User: The target is a ribosomal protein eL8/eL30/eS12/Gadd45 domain-containing protein from Bacillota.

Target sequence: MTHCARSLQPIMNSKLNSAIGFAMKAGKLVSGDFSVEKTVRARKAKLALIDSEASDNTKDKYRSMCENAGIALIEVEELGRWIGKPGRMIAAATDEQFTTMIKRASAQE

Starting nanobody, numbered sequentially along the chain: QLQLVESGGGLVQAGGSMRLSCAASRNIDYYSMGWHRQAPGKQRELVAKIYGGKTYYADSVKGRFTISRDNTKNTVYLQMNSLKVEDTAVYYCAALDRRSYDYYWGQGTQVTVSS

Computed backbone of the complex, before any changes:
């Protein structure tokens, strides 16, 4: 099972980090285990983001949840820093436009 | 764009078997392929997924359903055995591009299991 598409090359992706910050400022990200799980199960999430340092158990939980909902899960370095909530390991985007922006920024690296 | 076309659905008696097919419009080597279903009044749910030789099955179908792929035909199959009335749903083929994170969906095929 693939755990991380980007964790072995920890160069800061400024486009990705900016897109995450913009989405948070716009109120288009929810964060934290309870909020993200609720949002994904309600089919309101368009994309999930997980901190590359999250435990394997946490990553497996969210991989299964996201697969069931039909949304992608992207691993990001230092997620809590870029959303302004240190220590947060999980977030979800609820907006299609910001989801596209984040996916593009992640794929371009 | 990847296009997905499901076939093989229809009416079947409980206890019976059915095989669904999903033809992809291009090479699927780098896609995670799966089947979802949506029963009337319920949310769509993942049934089975295959990527890199690894498979996943929802608890409700383990031991009864088998996902497989034939990369030479760009086709994914869902073999459904020991069908139950609660398996009645529209079944959708889904593909996740592992590089772009985009999802692609077929139009669905109806499976109806009668008692």

Every structure and binding outcome here is computed, and none is measured.

Might the Y101F variant, changed in the binder's CDR3, be expected to bind the target more poorly?

Model: No; it is predicted to bind better. The starting design has no reliable pose, whereas F101 rests against target A72, I74 and K103 and makes a backbone hydrogen bond to K103. Removing the hydroxyl probably suits the ring to this largely nonpolar patch. Y101F becomes the reference.

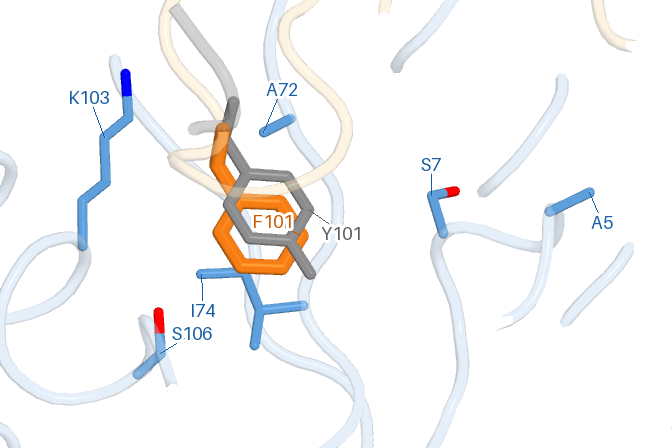
Y101F, with the old side chain in gray, the new one in orange, and target residues including A72, I74 and K103 in blue. Throughout, dashed lines are the polar contacts of just the one model drawn; some don't hold up in repeat predictions, and the text doesn't count them.

User: I'm tempted to drop L96F, also in CDR3, from the panel. Would that mean missing a better binder?

Model: No, drop it; predicted binding declines sharply. Binder L96 only grazes target A72, and with phenylalanine there is no dependable pose. The larger, rigid ring may not fit here.

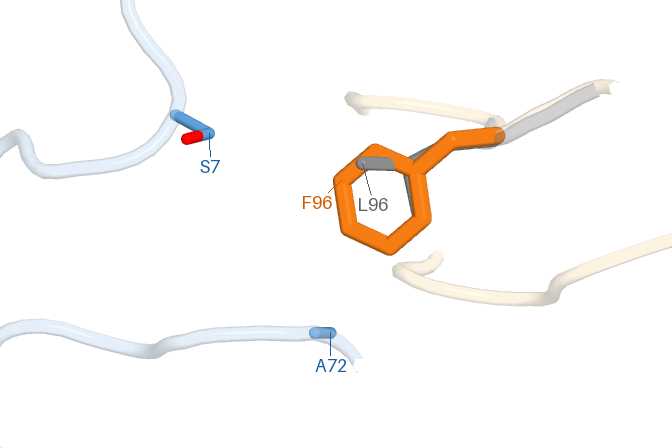
L96F laid onto the reference pose, with target S7 and A72.

User: How should the CDR3 variant with R98F and S100G be ranked against the reference?

Model: Far below it in predicted binding. Binder R98 has no consistent target contact, and S100 just brushes target K103, yet the variant cannot be placed with confidence. Losing a charge and adding a flexible glycine might alter the loop, but this pair does not separate their effects.

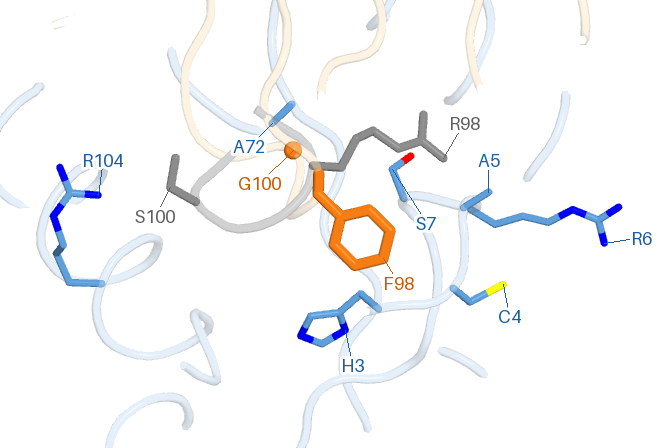
R98F and S100G laid onto the reference pose, with target residues including H3 to S7 and A72.

User: Might Y30K, in CDR1, be expected to weaken binding?

Model: No; the prediction is for better binding. Neither tyrosine nor lysine at binder position 30 touches the target steadily, so the contacts do not explain the gain. The reference now carries Y30K and Y101F.

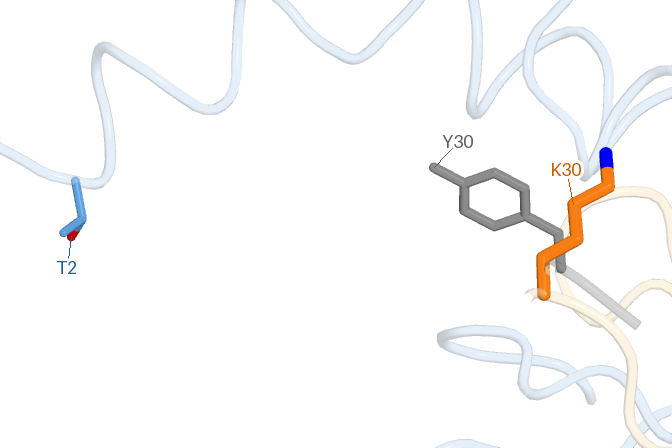
Y30K with target T2.

User: Would leaving out the CDR3 variant with R99M and Y103S mean missing a better binder?

Model: No, leave it out; much poorer binding is expected. Binder R99 lightly touches target A107, while binder Y103 lies against target G70 and I71. The variant has no reliable pose. Serine cannot supply the ring's broad packing surface, a plausible cause, although R99M may contribute.

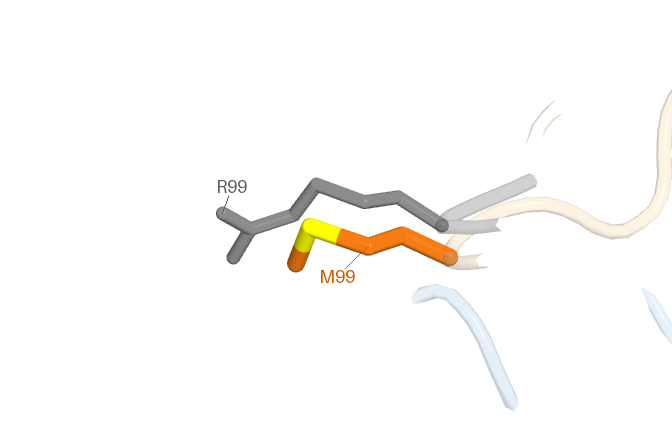
R99M laid onto the reference pose, with no target residue near enough to draw.

User: Where should F101Q with Y103F, both in CDR3, rank against the reference?

Model: Far below it, by prediction. In the reference, binder F101 packs against target A72, I74, K103 and S106, and binder Y103 covers target G70 and I71. With both changed, the pose becomes uncertain. Glutamine brings a polar amide to a mostly nonpolar patch, and Y103F removes a hydroxyl; either could matter.

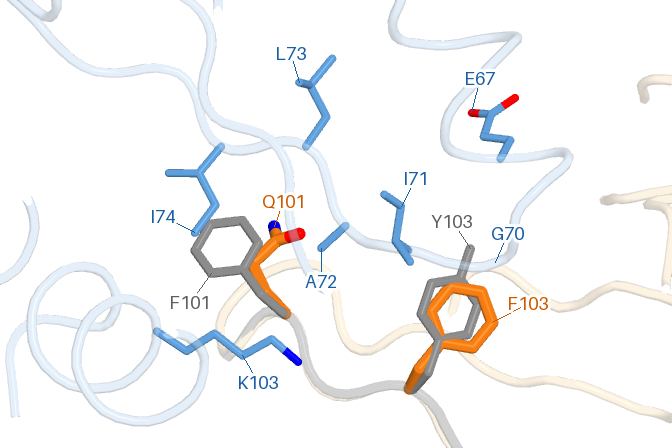
F101Q and Y103F laid onto the reference pose, with target residues including G70, I71, A72, I74 and K103.

User: Might the CDR3 variant D102Y be expected to bind more poorly?

Model: Yes, far poorer binding is expected. Binder D102 forms a salt bridge with target K103. Neutral tyrosine cannot replace that charge pairing, which may be why no convincing complex emerges.

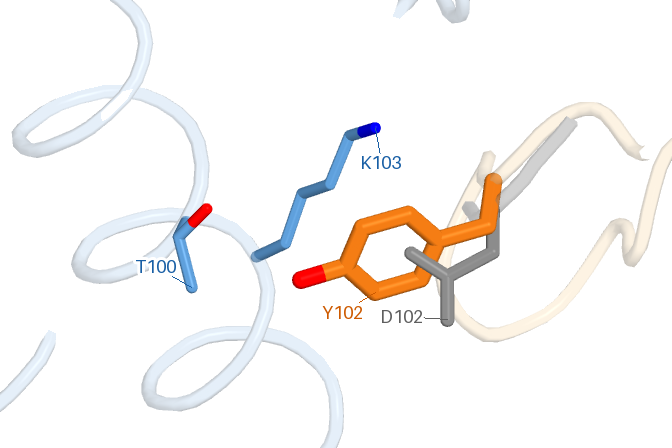
D102Y laid onto the reference pose, with target T100 and K103.

User: I'm tempted to drop the CDR3 pair L96N and Y103R. Would I miss a better binder?

Model: No, drop it; modelled binding falls steeply. The reference has binder L96 grazing target A72 and binder Y103 against target G70 and I71, while the variant lacks a trustworthy pose. An amide and a positive charge may suit these nonpolar residues poorly, though neither change is isolated.

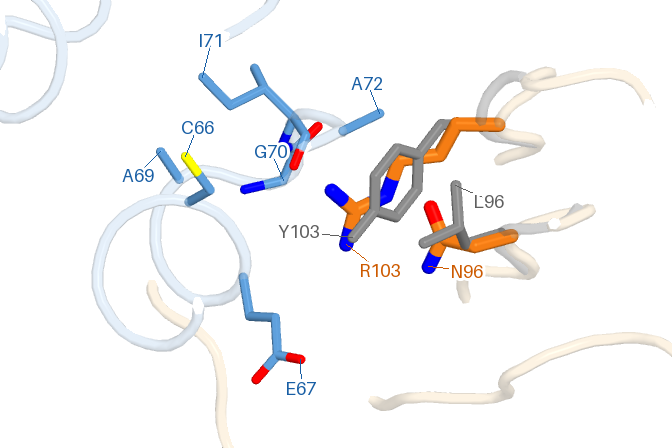
L96N and Y103R laid onto the reference pose, with target residues including G70, I71 and A72.

User: How should Y103A alone be ranked against the reference?

Model: Far below it in computed binding. Alanine removes the binder ring that covers target G70 and I71, and the pose is no longer well defined. Glycine leaves its backbone accessible to a flat ring, and a methyl group probably cannot cover the same surface.

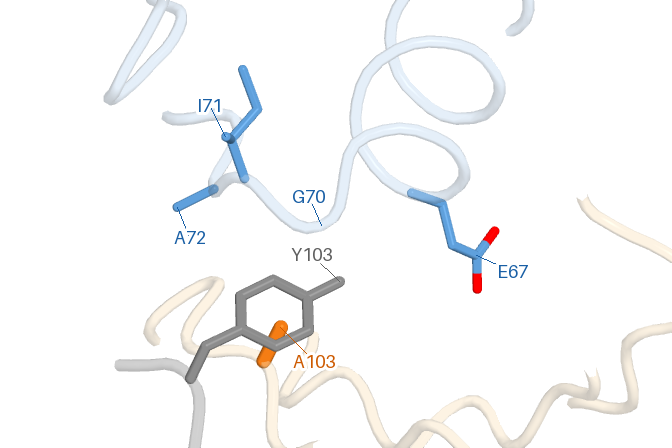
Y103A with target E67, G70, I71 and A72.

User: Might K30L, back in CDR1, be expected to bind more poorly?

Model: Yes, poorer binding is expected. Neither lysine nor leucine at this binder position holds a steady contact with the target, so the contacts offer no explanation. A charged side chain may suit the site better than leucine or tyrosine does. K30 stays.

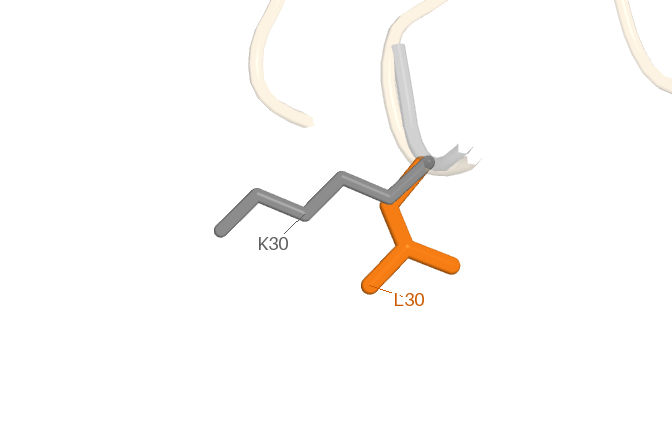
K30L, with no target residue near enough to draw.

User: If I drop F101E, in CDR3, do I miss a better binder?

Model: No; predicted binding declines greatly. Binder F101 sits against target A72, I74, K103 and S106, whereas glutamate gives no dependable pose. Burying a charge beside alanine and isoleucine is probably costly, even with a lysine nearby.

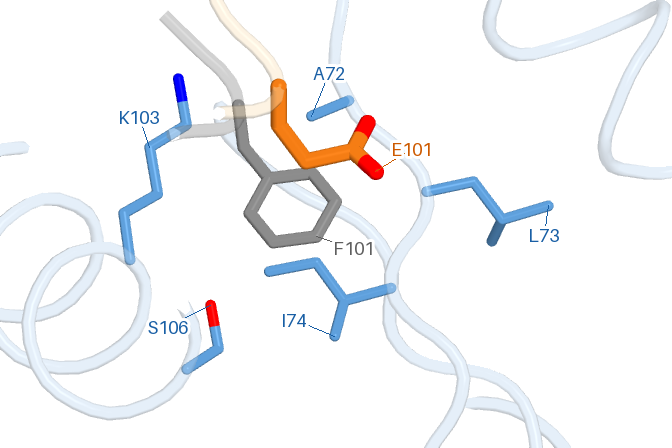
F101E with target residues including A72, I74, K103 and S106.

User: How does F101M rank against the reference?

Model: Far below it in the predictions. The binder gives up the ring that meets target A72, I74, K103 and S106, and with methionine it cannot be placed reliably. Methionine is nonpolar but flexible, which suggests that the patch needs phenylalanine's flat, rigid shape as well as its hydrophobicity.

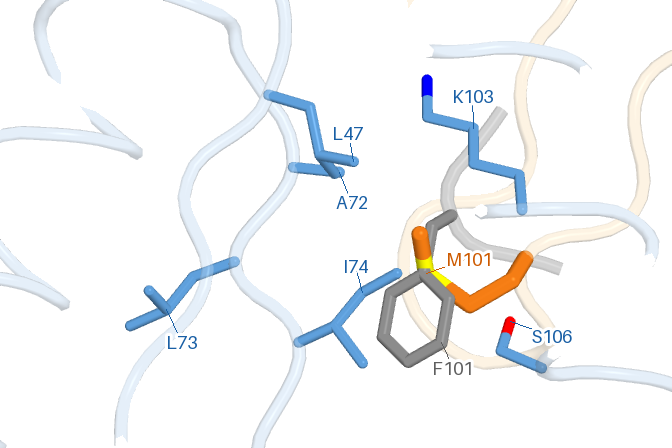
F101M with target residues including A72, I74, K103 and S106.

User: Might the CDR3 variant with F101T and D102Y be expected to bind more poorly?

Model: Yes, much weaker binding is predicted. The binder loses both the ring on the patch around target I74 and the charge that pairs with target K103, leaving no clear pose. D102Y is already damaging alone, so the share due to the small, polar threonine is unknown.

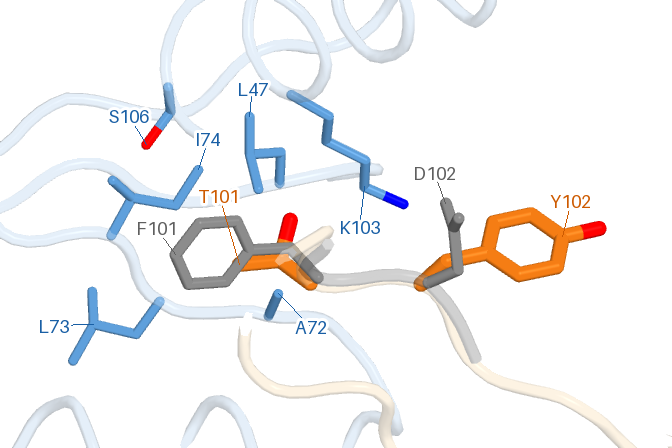
F101T and D102Y laid onto the reference pose, with target residues including A72, I74, K103 and S106.

User: I'm tempted to drop the variant with Y31F in CDR1 and D102E in CDR3. Would that mean missing a better binder?

Model: Yes, keep it; it is predicted to bind better. Binder E102 retains the salt bridge that D102 makes with target K103, and binder position 31 has no consistent target contact before or after. Glutamate's extra reach may ease the pairing, but neither change can be credited alone. Both join Y30K and Y101F in the reference.

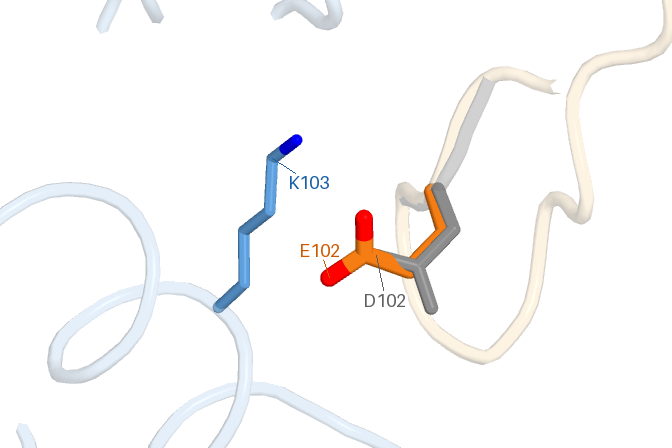
D102E with target K103.

User: How should the CDR3 pair F101E and Y103V be ranked against this reference?

Model: Far below it in expected binding. Both binder rings go, F101 from the patch around target I74 and Y103 from target G70 and I71, and no reliable pose remains. F101E alone is harmful in the earlier reference; the smaller valine may also pack poorly, but its effect is not isolated.

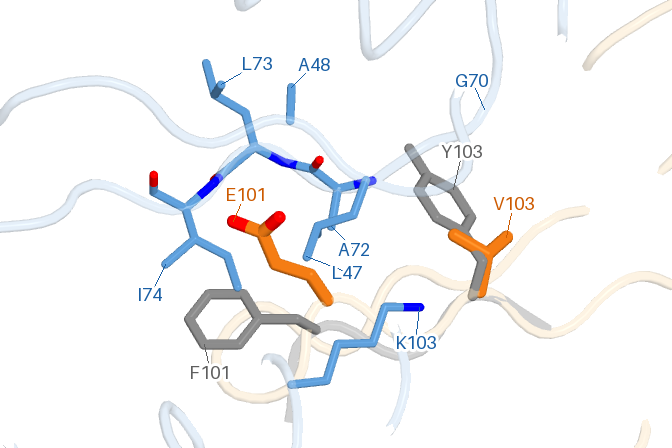
F101E and Y103V laid onto the reference pose, with target residues including G70, A72, I74 and K103.

User: Might the CDR3 change S100G, on its own, be expected to weaken binding?

Model: Yes, a large loss is predicted. Binder S100 only brushes target K103 and A107, and glycine makes no steady contact. The effects spread further: binder R99 loses its backbone hydrogen bond with target Q108, and binder F101 stops packing against target A72 and K103, although binder L46 gains packing against target N68. Glycine's flexibility may unsettle the loop that positions its neighbours. S100 stays.

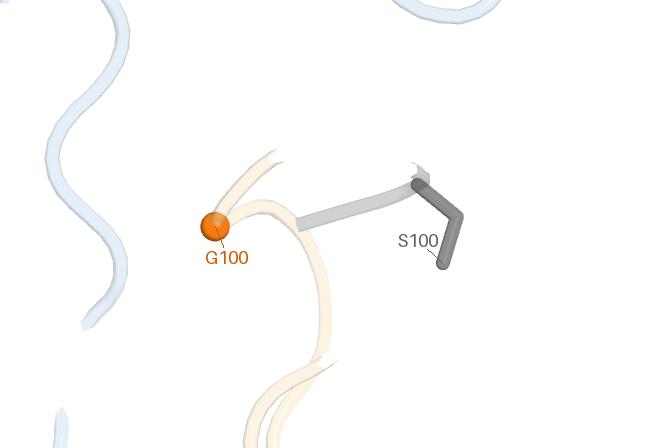
S100G, with the reference binder laid onto the variant's pose and no target residue near enough to draw.

User: Which design is best overall?

Model: The one carrying Y30K, Y31F, Y101F and D102E. It is predicted to bind far better than the start, with a confidently modelled interface.

Its sequence: QLQLVESGGGLVQAGGSMRLSCAASRNIDKFSMGWHRQAPGKQRELVAKIYGGKTYYADSVKGRFTISRDNTKNTVYLQMNSLKVEDTAVYYCAALDRRSFEYYWGQGTQVTVSS

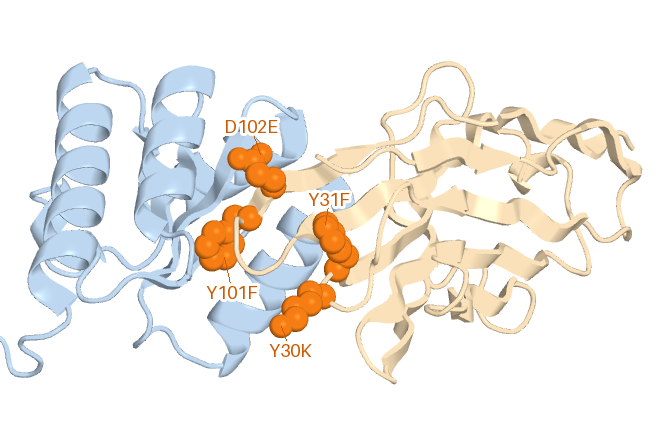
The whole final complex, with the target in pale blue, the binder in pale orange and side chains that differ from the start as orange spheres.

User: What does this target want from a binder?

Model: The predictions favor a CDR3 with an acid between two aromatic rings. Binder position 101 does best with phenylalanine, which packs against target A72, I74, K103 and S106 and makes a backbone hydrogen bond to K103. Position 102 calls for a negative charge to pair with target K103, and position 103 for a broad side chain, here tyrosine, over target G70 and I71. Binder R99 adds a hydrogen bond between its backbone and that of target Q108.

Other binder residues extend the modelled interface, though no variant tests them. K49 in CDR2 forms a salt bridge with target E67. In the framework, Q43 hydrogen bonds to the backbone of target R41, Q43 and R44 meet target R43, L46 meets target E67 and N68, and W105 rests on target G70. Outside the steady contacts, the predictions favor lysine at binder position 30, while F31 is supported only alongside E102.

They argue against polar, charged or flexible replacements for binder F101, losing the acid at 102, or cutting away the ring at 103. They also disfavor phenylalanine at 96 and glycine at 100, where residues that hardly touch the target may still hold the loop in shape.